# How side chains shape a nanobody's fit to a bacterial protein

The starting design is a nanobody that sits against a helix and a neighbouring strand of its target, a bacterial glycoside hydrolase family 57 N-terminal domain-containing protein.

Target sequence: MGFIKIKLKKRKDIVKFNFLYSLHQHLGWPRSDKYNPEQIYIYTTDDLFDINKKVLFRIKNWVSFDII

Starting nanobody: QVQLVETGGGLVQPGGSLRLSCAASGFTGRVLAMGWARQVPGKGLEWVSYIASDGYTDYQDSVKGRFTISRDNAKSTVYLQMNSLKPEDTAVYYCATVEQDYDTGRVKNSWGQGTQVTVSS

Predicted starting complex, target first:
Amino acid sequence: MGFIKIKLKKRKDIVKFNFLYSLHQHLGWPRSDKYNPEQIYIYTTDDLFDINKKVLFRIKNWVSFDII
Amino acid sequence: QVQLVETGGGLVQPGGSLRLSCAASGFTGRVLAMGWARQVPGKGLEWVSYIASDGYTDYQDSVKGRFTISRDNAKSTVYLQMNSLKPEDTAVYYCATVEQDYDTGRVKNSWGQGTQVTVSS
């Protein structure tokens, strides 16, 4: 198990990102950082990293973020 | 344990209207959003609309101006008013919720069982 870390450009997009990401069952578990909630850790398994990246690329149509 | 119950689906003619309801209970964390997604036959799951805990609403472009999401303040019930329905709106509509754990910040989603909406002559 590992993670993908993203940083949202706008804090107001936290809810939008979580809603859009949550539509994809069994991809991973997003978790906001306690002190910097725009930083989101997506915990997933190694075999799902490529699918997660494809989903994140699609979500970029609606939410601005960097993968870090 | 979150429970989500959708009602209001059915068969309707093009141009018609339907109102979906989703009654939710059993939240254990902070509710970030409630909303709707749909499974179109032969296609993947796509988002439709959500309402955030502060009342902010958003819609996918294909339903903007035709669908309206709302929430009953007295109950944890979310509604989707669907007007000017088109055959391409035919899908199983799922209620979905997003919660955040108060202590860990972990986000989880919950799904209803879905309700069929069919738009056909």
């Amino acid at each position: 198990m590992g993670f993908i870390k993203i940083k949202l450009k706008k804090r107001k997009d936290i809810v939008k990102f979580n809603f859009l990401y949550s539509l994809h069952q069994h991809l991973g578990w997003p978790r906001s950082d306690k002190y910097n909630p725009e930083q989101i850790y997506i915990y997933t398994t190694d075999d799902l990293f490529d699918i997660n990246k494809k989903v994140l690329f699609r979500i970029k149509n609606w939410v601005s973020f960097d993968i870090i | 344990q979150v429970q989500l119950v959708e009602t209001g689906g059915g068969l309707v003619q093009p141009g018609g209207s339907l109102r979906l309801s989703c009654a939710a209970s059993g939240f254990t964390g902070r509710v970030l959003a409630m909303g709707w997604a749909r499974q179109v036959p032969g296609k993947g799951l796509e988002w439709v609309s959500y309402i955030a805990s502060d009342g902010y609403t958003d819609y996918q472009d294909s339903v903007k101006g035709r669908f309206t999401i709302s929430r009953d303040n007295a109950k944890s019930t979310v509604y989707l008013q669907m007007n000017s329905l088109k055959p391409e709106d035919t899908a199983v509509y799922y209620c979905a919720t997003v919660e955040q754990d108060y202590d860990t910040g972990r986000v989880k989603n919950s799904w209803g069982q879905g309700t069929q909406v069919t738009v056909s002559s």

Numbering is sequential along each chain, not by an antibody scheme. The binder's L45, W47 and W111 (framework) and Y50 and A52 (CDR2) cover the target helix from V15 to L23, while binder D58 forms a salt bridge with target K16. CDR3 spans the helix and the strand at target P30 and R31.

All structures and binding outcomes here are computational estimates, and none has been measured. Each variant changes the template, meaning the best design so far, and is compared with it.

## 1. Position 107

Q: Binder V107, in CDR3, touches target N18 and makes a backbone hydrogen bond with P30. Should V to Y at position 107 be avoided?

A: No, it boosts predicted binding and becomes the template. Tyrosine keeps those contacts, adds target I14, R31 and S32, and hydrogen-bonds to S32, though binder T104 loses its bond to R31. The larger ring probably helps by reaching helix and strand together.

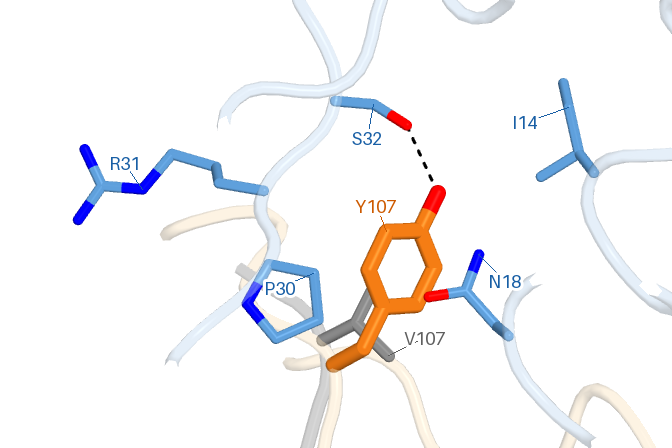
V to Y at position 107 by target I14, N18 and P30 to S32, with the old side chain gray, the new one orange and the target blue. Each close-up shows one of several predicted models, with close polar atoms joined by dashes; the text follows the consensus of the predictions, so the two can differ.

## 2. Positions 56 and 107

Q: Binder Y56, in CDR2, touches target K12, and Y107 spans helix and strand. With Y to P at position 56 and Y to R at position 107, is binding worse?

A: Yes, it is predicted to be far worse, and no reliable arrangement emerges. Proline may distort CDR2, or arginine may substitute poorly for the ring.

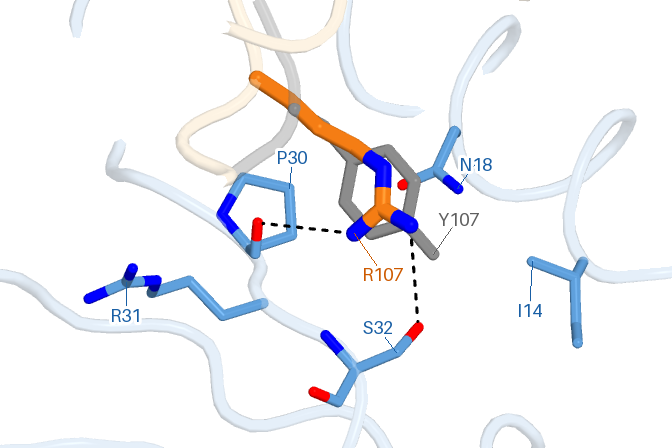
Y to R at position 107, by target I14, N18 and P30 to S32.

## 3. Position 33

Q: Binder A33, in CDR1, grazes target V15. Following A to L at position 33, how does the variant compare?

A: It is expected to bind worse. Leucine reaches target V15 and F19, but binder Y50 loses V15 and Y107 loses P30, backbone bond included. In this template, the added bulk seems to displace its neighbours.

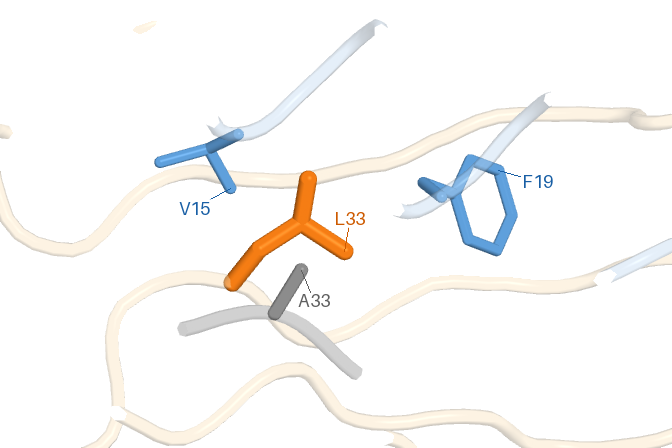
A to L at position 33, by target V15 and F19.

## 4. Positions 56 and 107

Q: Binder Y56 still meets target K12, and Y107 the helix and strand. True or false: Y to D at position 56 with Y to I at position 107 would outperform the template.

A: False, it is predicted to underperform. Aspartate finds no lasting partner, and isoleucine keeps only target N18. Losing the strand may matter, though neither change is isolated.

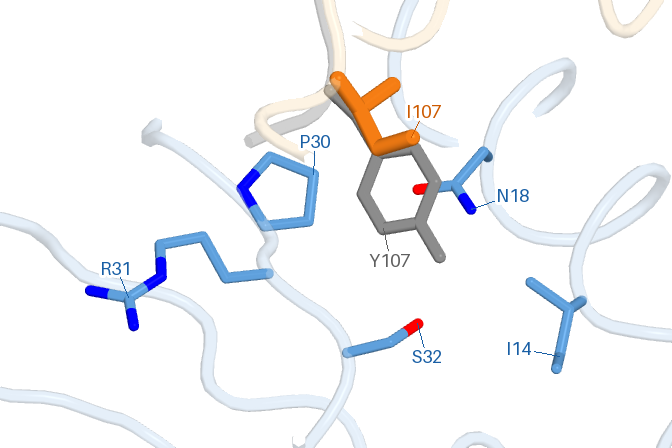
Y to I at position 107, by target I14, N18 and P30 to S32.

## 5. Positions 98 and 107

Q: Binder V98, in CDR3, rests on target N18 and F19, while Y107 also touches N18. Does V to Y at position 98 with Y to V at position 107 bind more or less avidly?

A: Much less avidly, by prediction, with no dependable placement. The pair undoes the earlier gain at 107, and a ring at 98 may crowd the helix.

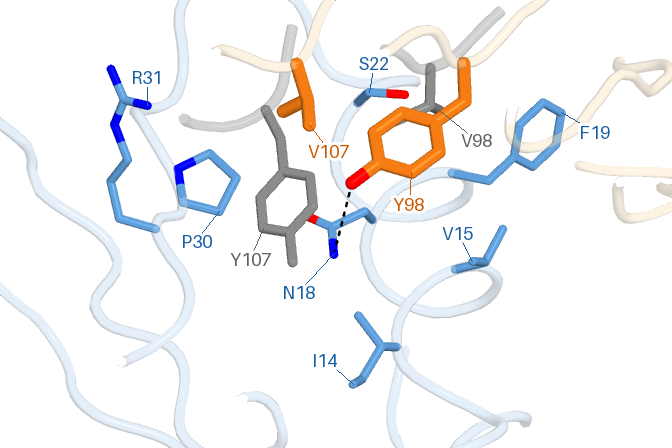
V to Y at position 98 and Y to V at position 107, by target I14, N18, F19 and P30.

## 6. Position 106

Q: Binder R106, in CDR3, lies against target R31. Should R to Q at position 106 be avoided?

A: Not necessarily; it is predicted to be neutral, and the template stays. Glutamine touches target W29 and hydrogen-bonds to R31, so a positive charge seems dispensable here.

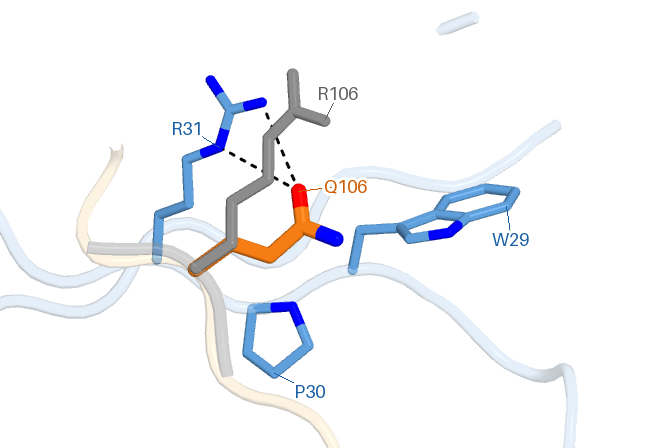
R to Q at position 106, by target W29, P30 and R31.

## 7. Positions 107 and 109

Q: Binder Y107 hydrogen-bonds to target S32, and N109, also in CDR3, to the backbone of target S22. With Y to F at position 107 and N to I at position 109, is binding worse?

A: Yes, modelled binding falls. Phenylalanine keeps the ring's contacts and adds target I40, and isoleucine still touches S22. However, both side-chain hydrogen bonds go, and binder Y50 and A96 leave target F19. Any of these losses could contribute.

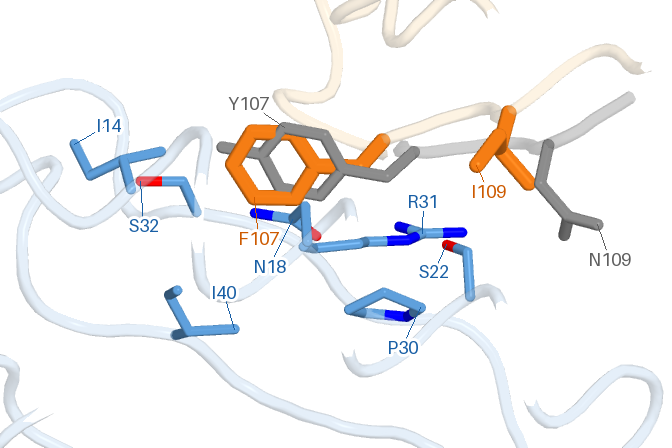
Y to F at position 107 and N to I at position 109, by target N18, S22, S32 and I40.

## 8. Positions 107 and 109

Q: Binder Y107 and N109 still hold the target's strand and S22, respectively. Following Y to R at position 107 and N to S at position 109, how does the variant compare?

A: Predicted binding is far worse, with no trustworthy complex. Both variants carrying R107 fare this way, which casts suspicion on a positive charge near target R31, although neither tests it alone.

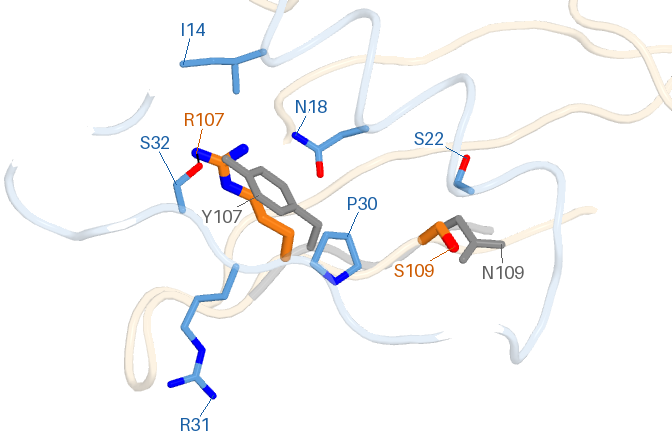
Y to R at position 107 and N to S at position 109, by target S22 and P30 to S32.

## 9. Positions 96 and 98

Q: In CDR3, binder A96 touches target F19, and V98 touches N18 and F19. True or false: A to S at position 96 with V to I at position 98 would outperform the template.

A: True, it is predicted to, and both changes carry forward. Serine only brushes F19, while isoleucine keeps valine's partners. Its extra carbon may fill the space better, but the contacts offer no clear explanation.

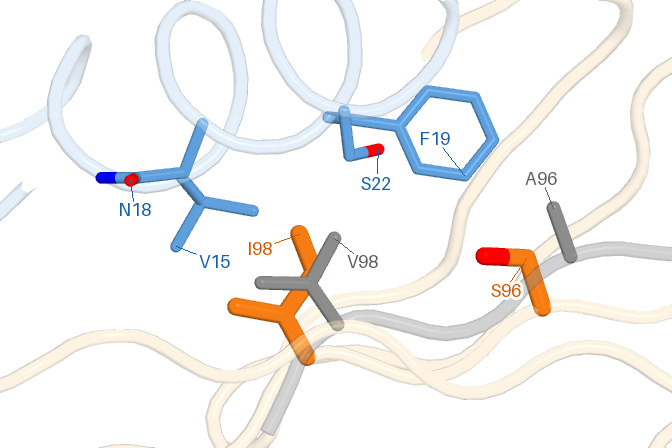
A to S at position 96 and V to I at position 98, by target V15, N18, F19 and S22.

## 10. Positions 32, 106 and 109

Q: Binder L32, in CDR1, grazes target V15, R106 touches target W29 and R31, and N109 hydrogen-bonds to target S22. Do L to M at position 32, R to Q at position 106 and N to P at position 109 together bind more or less avidly?

A: More avidly, by prediction, and all three join the template. Methionine settles against V15, glutamine keeps W29, and proline touches S22 without a hydrogen bond. Better hydrophobic contact or a stiffer CDR3 could be responsible, since Q106 alone was neutral earlier.

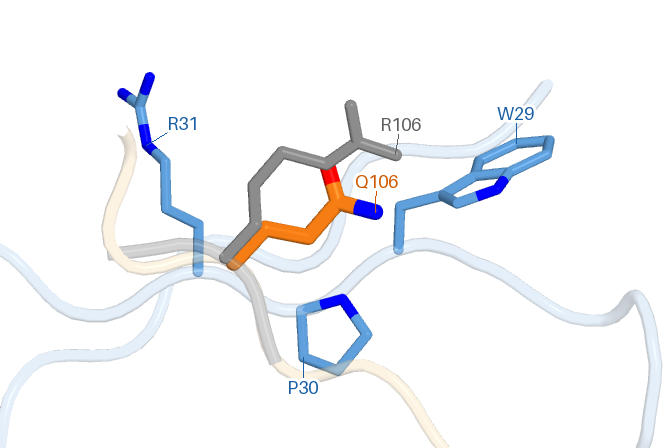
R to Q at position 106, by target W29, P30 and R31.

## 11. Positions 50 and 106

Q: Binder Y50 covers target V15, K16 and F19, and Q106 touches target W29. Should Y to E at position 50 with Q to N at position 106 be avoided?

A: Yes, predicted binding drops steeply, leaving no credible arrangement. Glutamate might seem to suit K16, but it puts a charge against hydrophobic V15 and F19. The shorter N106 may also contribute.

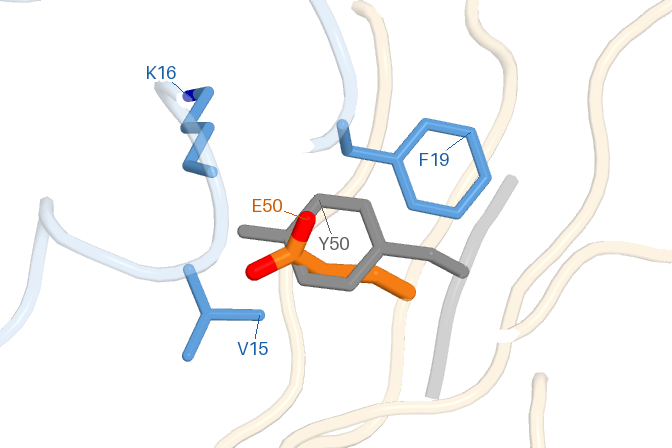
Y to E at position 50, by target V15, K16 and F19.

## 12. Position 52

Q: Binder A52 lightly touches target V15. With A to V at position 52, is binding worse?

A: Yes, the prediction is far worse. Valine makes no stable contact, binder Y50 loses V15, and binder G105 loses a backbone bond to target S32. A branched side chain may fit poorly in CDR2, though the contacts hardly explain so large a fall.

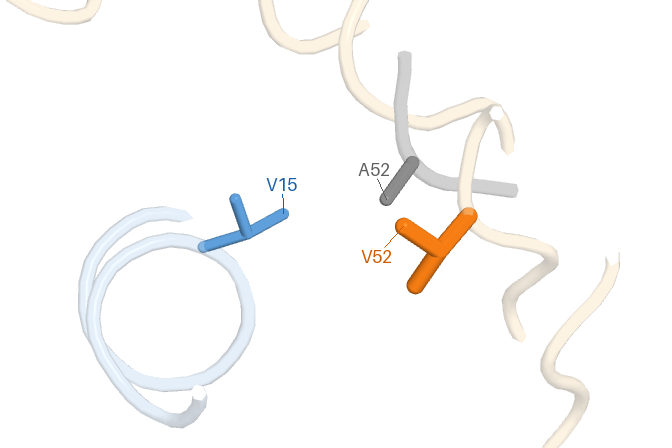
A to V at position 52, by target V15.

## 13. Positions 33 and 56

Q: Binder A33 grazes target V15, and Y56 now has no lasting partner. Following A to L at position 33 and Y to D at position 56, how does the variant compare?

A: It is expected to bind better and becomes the template. Leucine reaches target V15 and F19, binder I98 gains V15, and S96 settles against F19. Aspartate stays free, and G105 loses its bond to target S32.

Both changes appeared in losing variants earlier. The altered neighbours at 32, 96 and 98 may now accommodate leucine, but a contribution from D56 cannot be excluded.

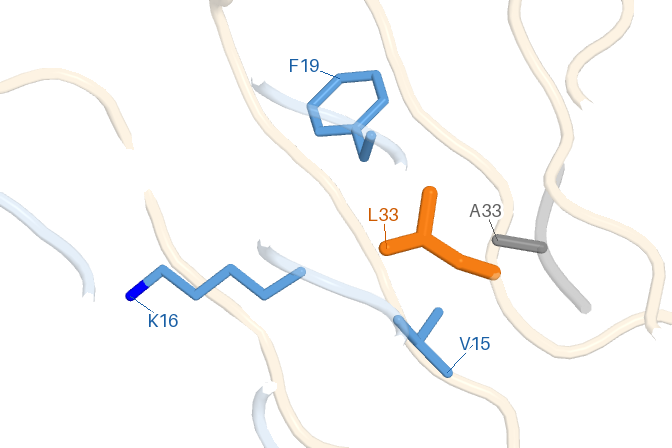
A to L at position 33, by target V15, K16 and F19.

## 14. Positions 106 and 107

Q: Binder Q106 now touches target R31 and hydrogen-bonds to the S32 backbone, while Y107 lies on target I14, V15 and N18. True or false: Q to Y at position 106 with Y to S at position 107 would outperform the template.

A: False, it is predicted to underperform. Y106 reaches target W29, R31 and Y43, and S107 hydrogen-bonds to N18 and the P30 backbone. These gains apparently cannot replace the ring's cover of the helix.

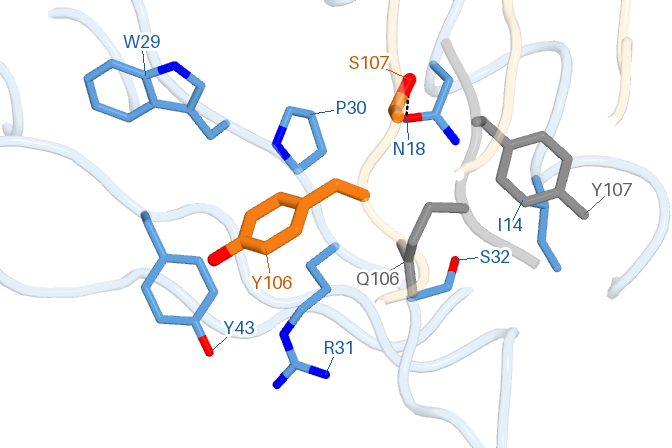
Q to Y at position 106 and Y to S at position 107, by target N18, W29, P30, R31 and Y43.

## 15. Positions 33, 35 and 96

Q: Binder L33 and S96 contact target F19, G35 in CDR1 grazes it, and L33 also meets V15. Do L to Y at position 33, G to L at position 35 and S to Q at position 96 together bind more or less avidly?

A: Much less avidly, by prediction. The binder shifts: Y33 hydrogen-bonds to the F19 backbone, L35 touches F19 and Q96 bonds to target S22, while binder W47 loses target L20 and W62. Three enlargements probably overfill the space around F19.

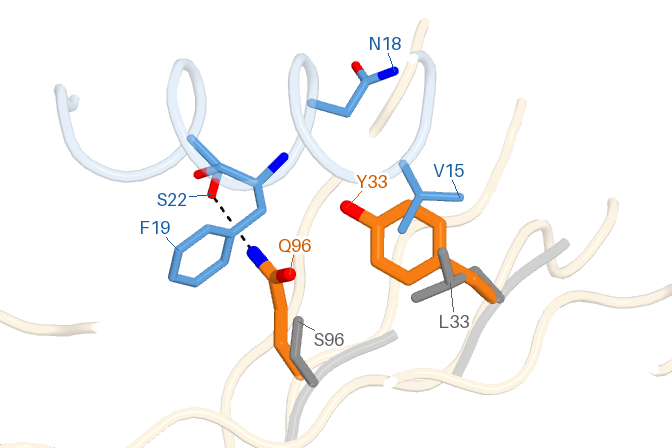
L to Y at position 33 and S to Q at position 96, by target V15, N18, F19 and S22, with the old binder laid onto the new pose.

## 16. Positions 32 and 98

Q: Binder M32 touches target V15, and I98 covers V15, N18 and F19. Should M to Y at position 32 with I to V at position 98 be avoided?

A: Yes, computed binding drops. Both residues keep their partners, and binder W111 even gains contacts, so the cause is unclear. A less snug fit is one possibility.

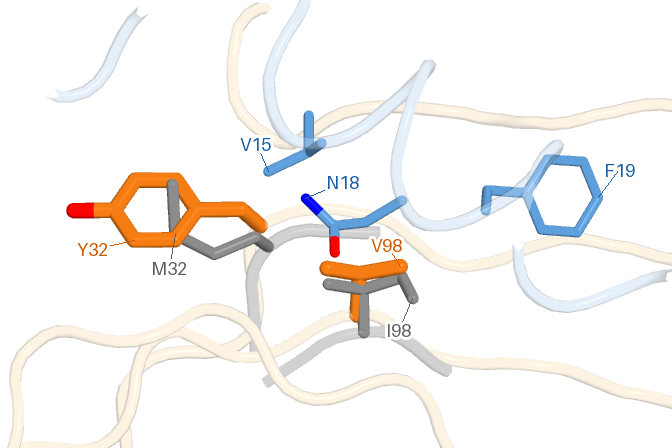
M to Y at position 32 and I to V at position 98, by target V15, N18 and F19.

## 17. Positions 98 and 107

Q: Binder I98 and Y107 together cover target I14, V15, N18 and F19. With I to V at position 98 and Y to G at position 107, is binding worse?

A: Yes, it is predicted to be worse. Valine keeps its partners, but glycine only skims I14 and N18. New salt bridges, from binder D54 to target K12 and binder D56 to target K16, seem unable to repay the lost packing.

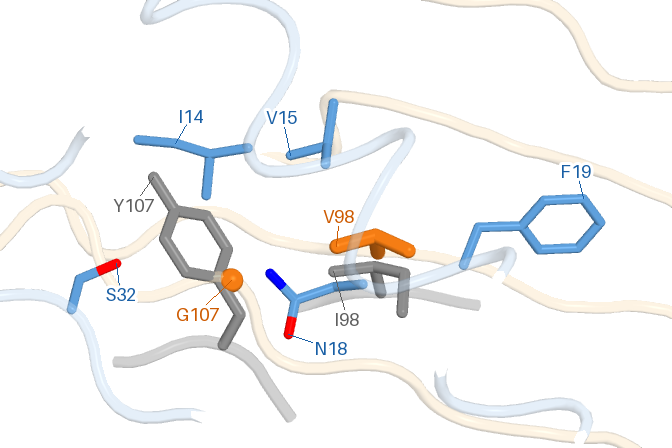
I to V at position 98 and Y to G at position 107, by target I14, V15, N18 and F19.

## 18. Position 33

Q: Binder L33 rests on target V15 and F19. Following L to I at position 33, how does the variant compare?

A: It is expected to bind worse. Isoleucine touches the same residues, but binder S96 loses F19. The two side chains are the same size, so branching nearer the backbone is the likely problem.

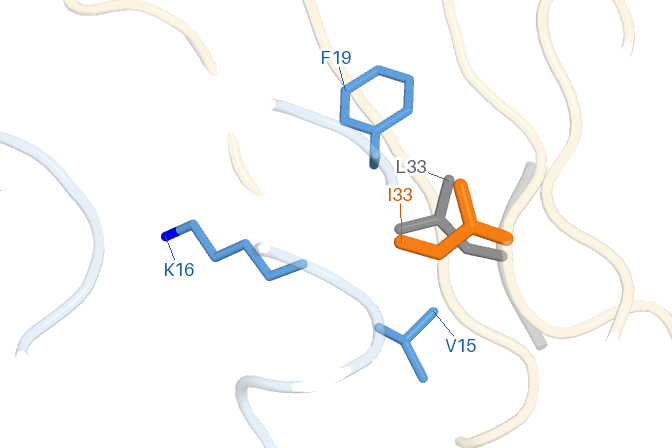
L to I at position 33, by target V15, K16 and F19.

## What this target wants

The best design is variant 13, with a confidently modelled interface and far better predicted binding than the start. It carries M32, L33, D56, S96, I98, Q106, Y107 and P109.

Final nanobody: QVQLVETGGGLVQPGGSLRLSCAASGFTGRVMLMGWARQVPGKGLEWVSYIASDGDTDYQDSVKGRFTISRDNAKSTVYLQMNSLKPEDTAVYYCSTIEQDYDTGQYKPSWGQGTQVTVSS

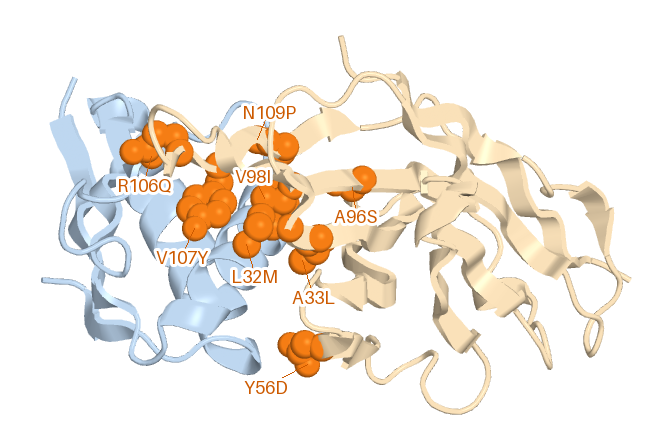
The final complex, with the target pale blue, the binder pale orange and side chains that differ from the start as orange spheres.

The predictions favor close, largely hydrophobic cover of the target helix around V15, N18 and F19. On the binder, that means tyrosine at 107, aliphatic I98 and flexible M32, with leucine at 33 only in the right surroundings. Binder L45, W47, Y50 and W111 extend the cover, and D58 pairs with target K16, though of these only Y50 is ever changed. At the edges, glutamine at 106 suits the target strand, and proline at 109 is accommodated beside target S22.

The predictions favor keeping binder positions 35, 52 and 96 small. They argue against valine at 52 and isoleucine at 33 and, less directly, against a charge at 50 or 107 or any other replacement tried for Y107. Extra hydrogen bonds and salt bridges do not rescue the modelled variants that give up their fit against the helix.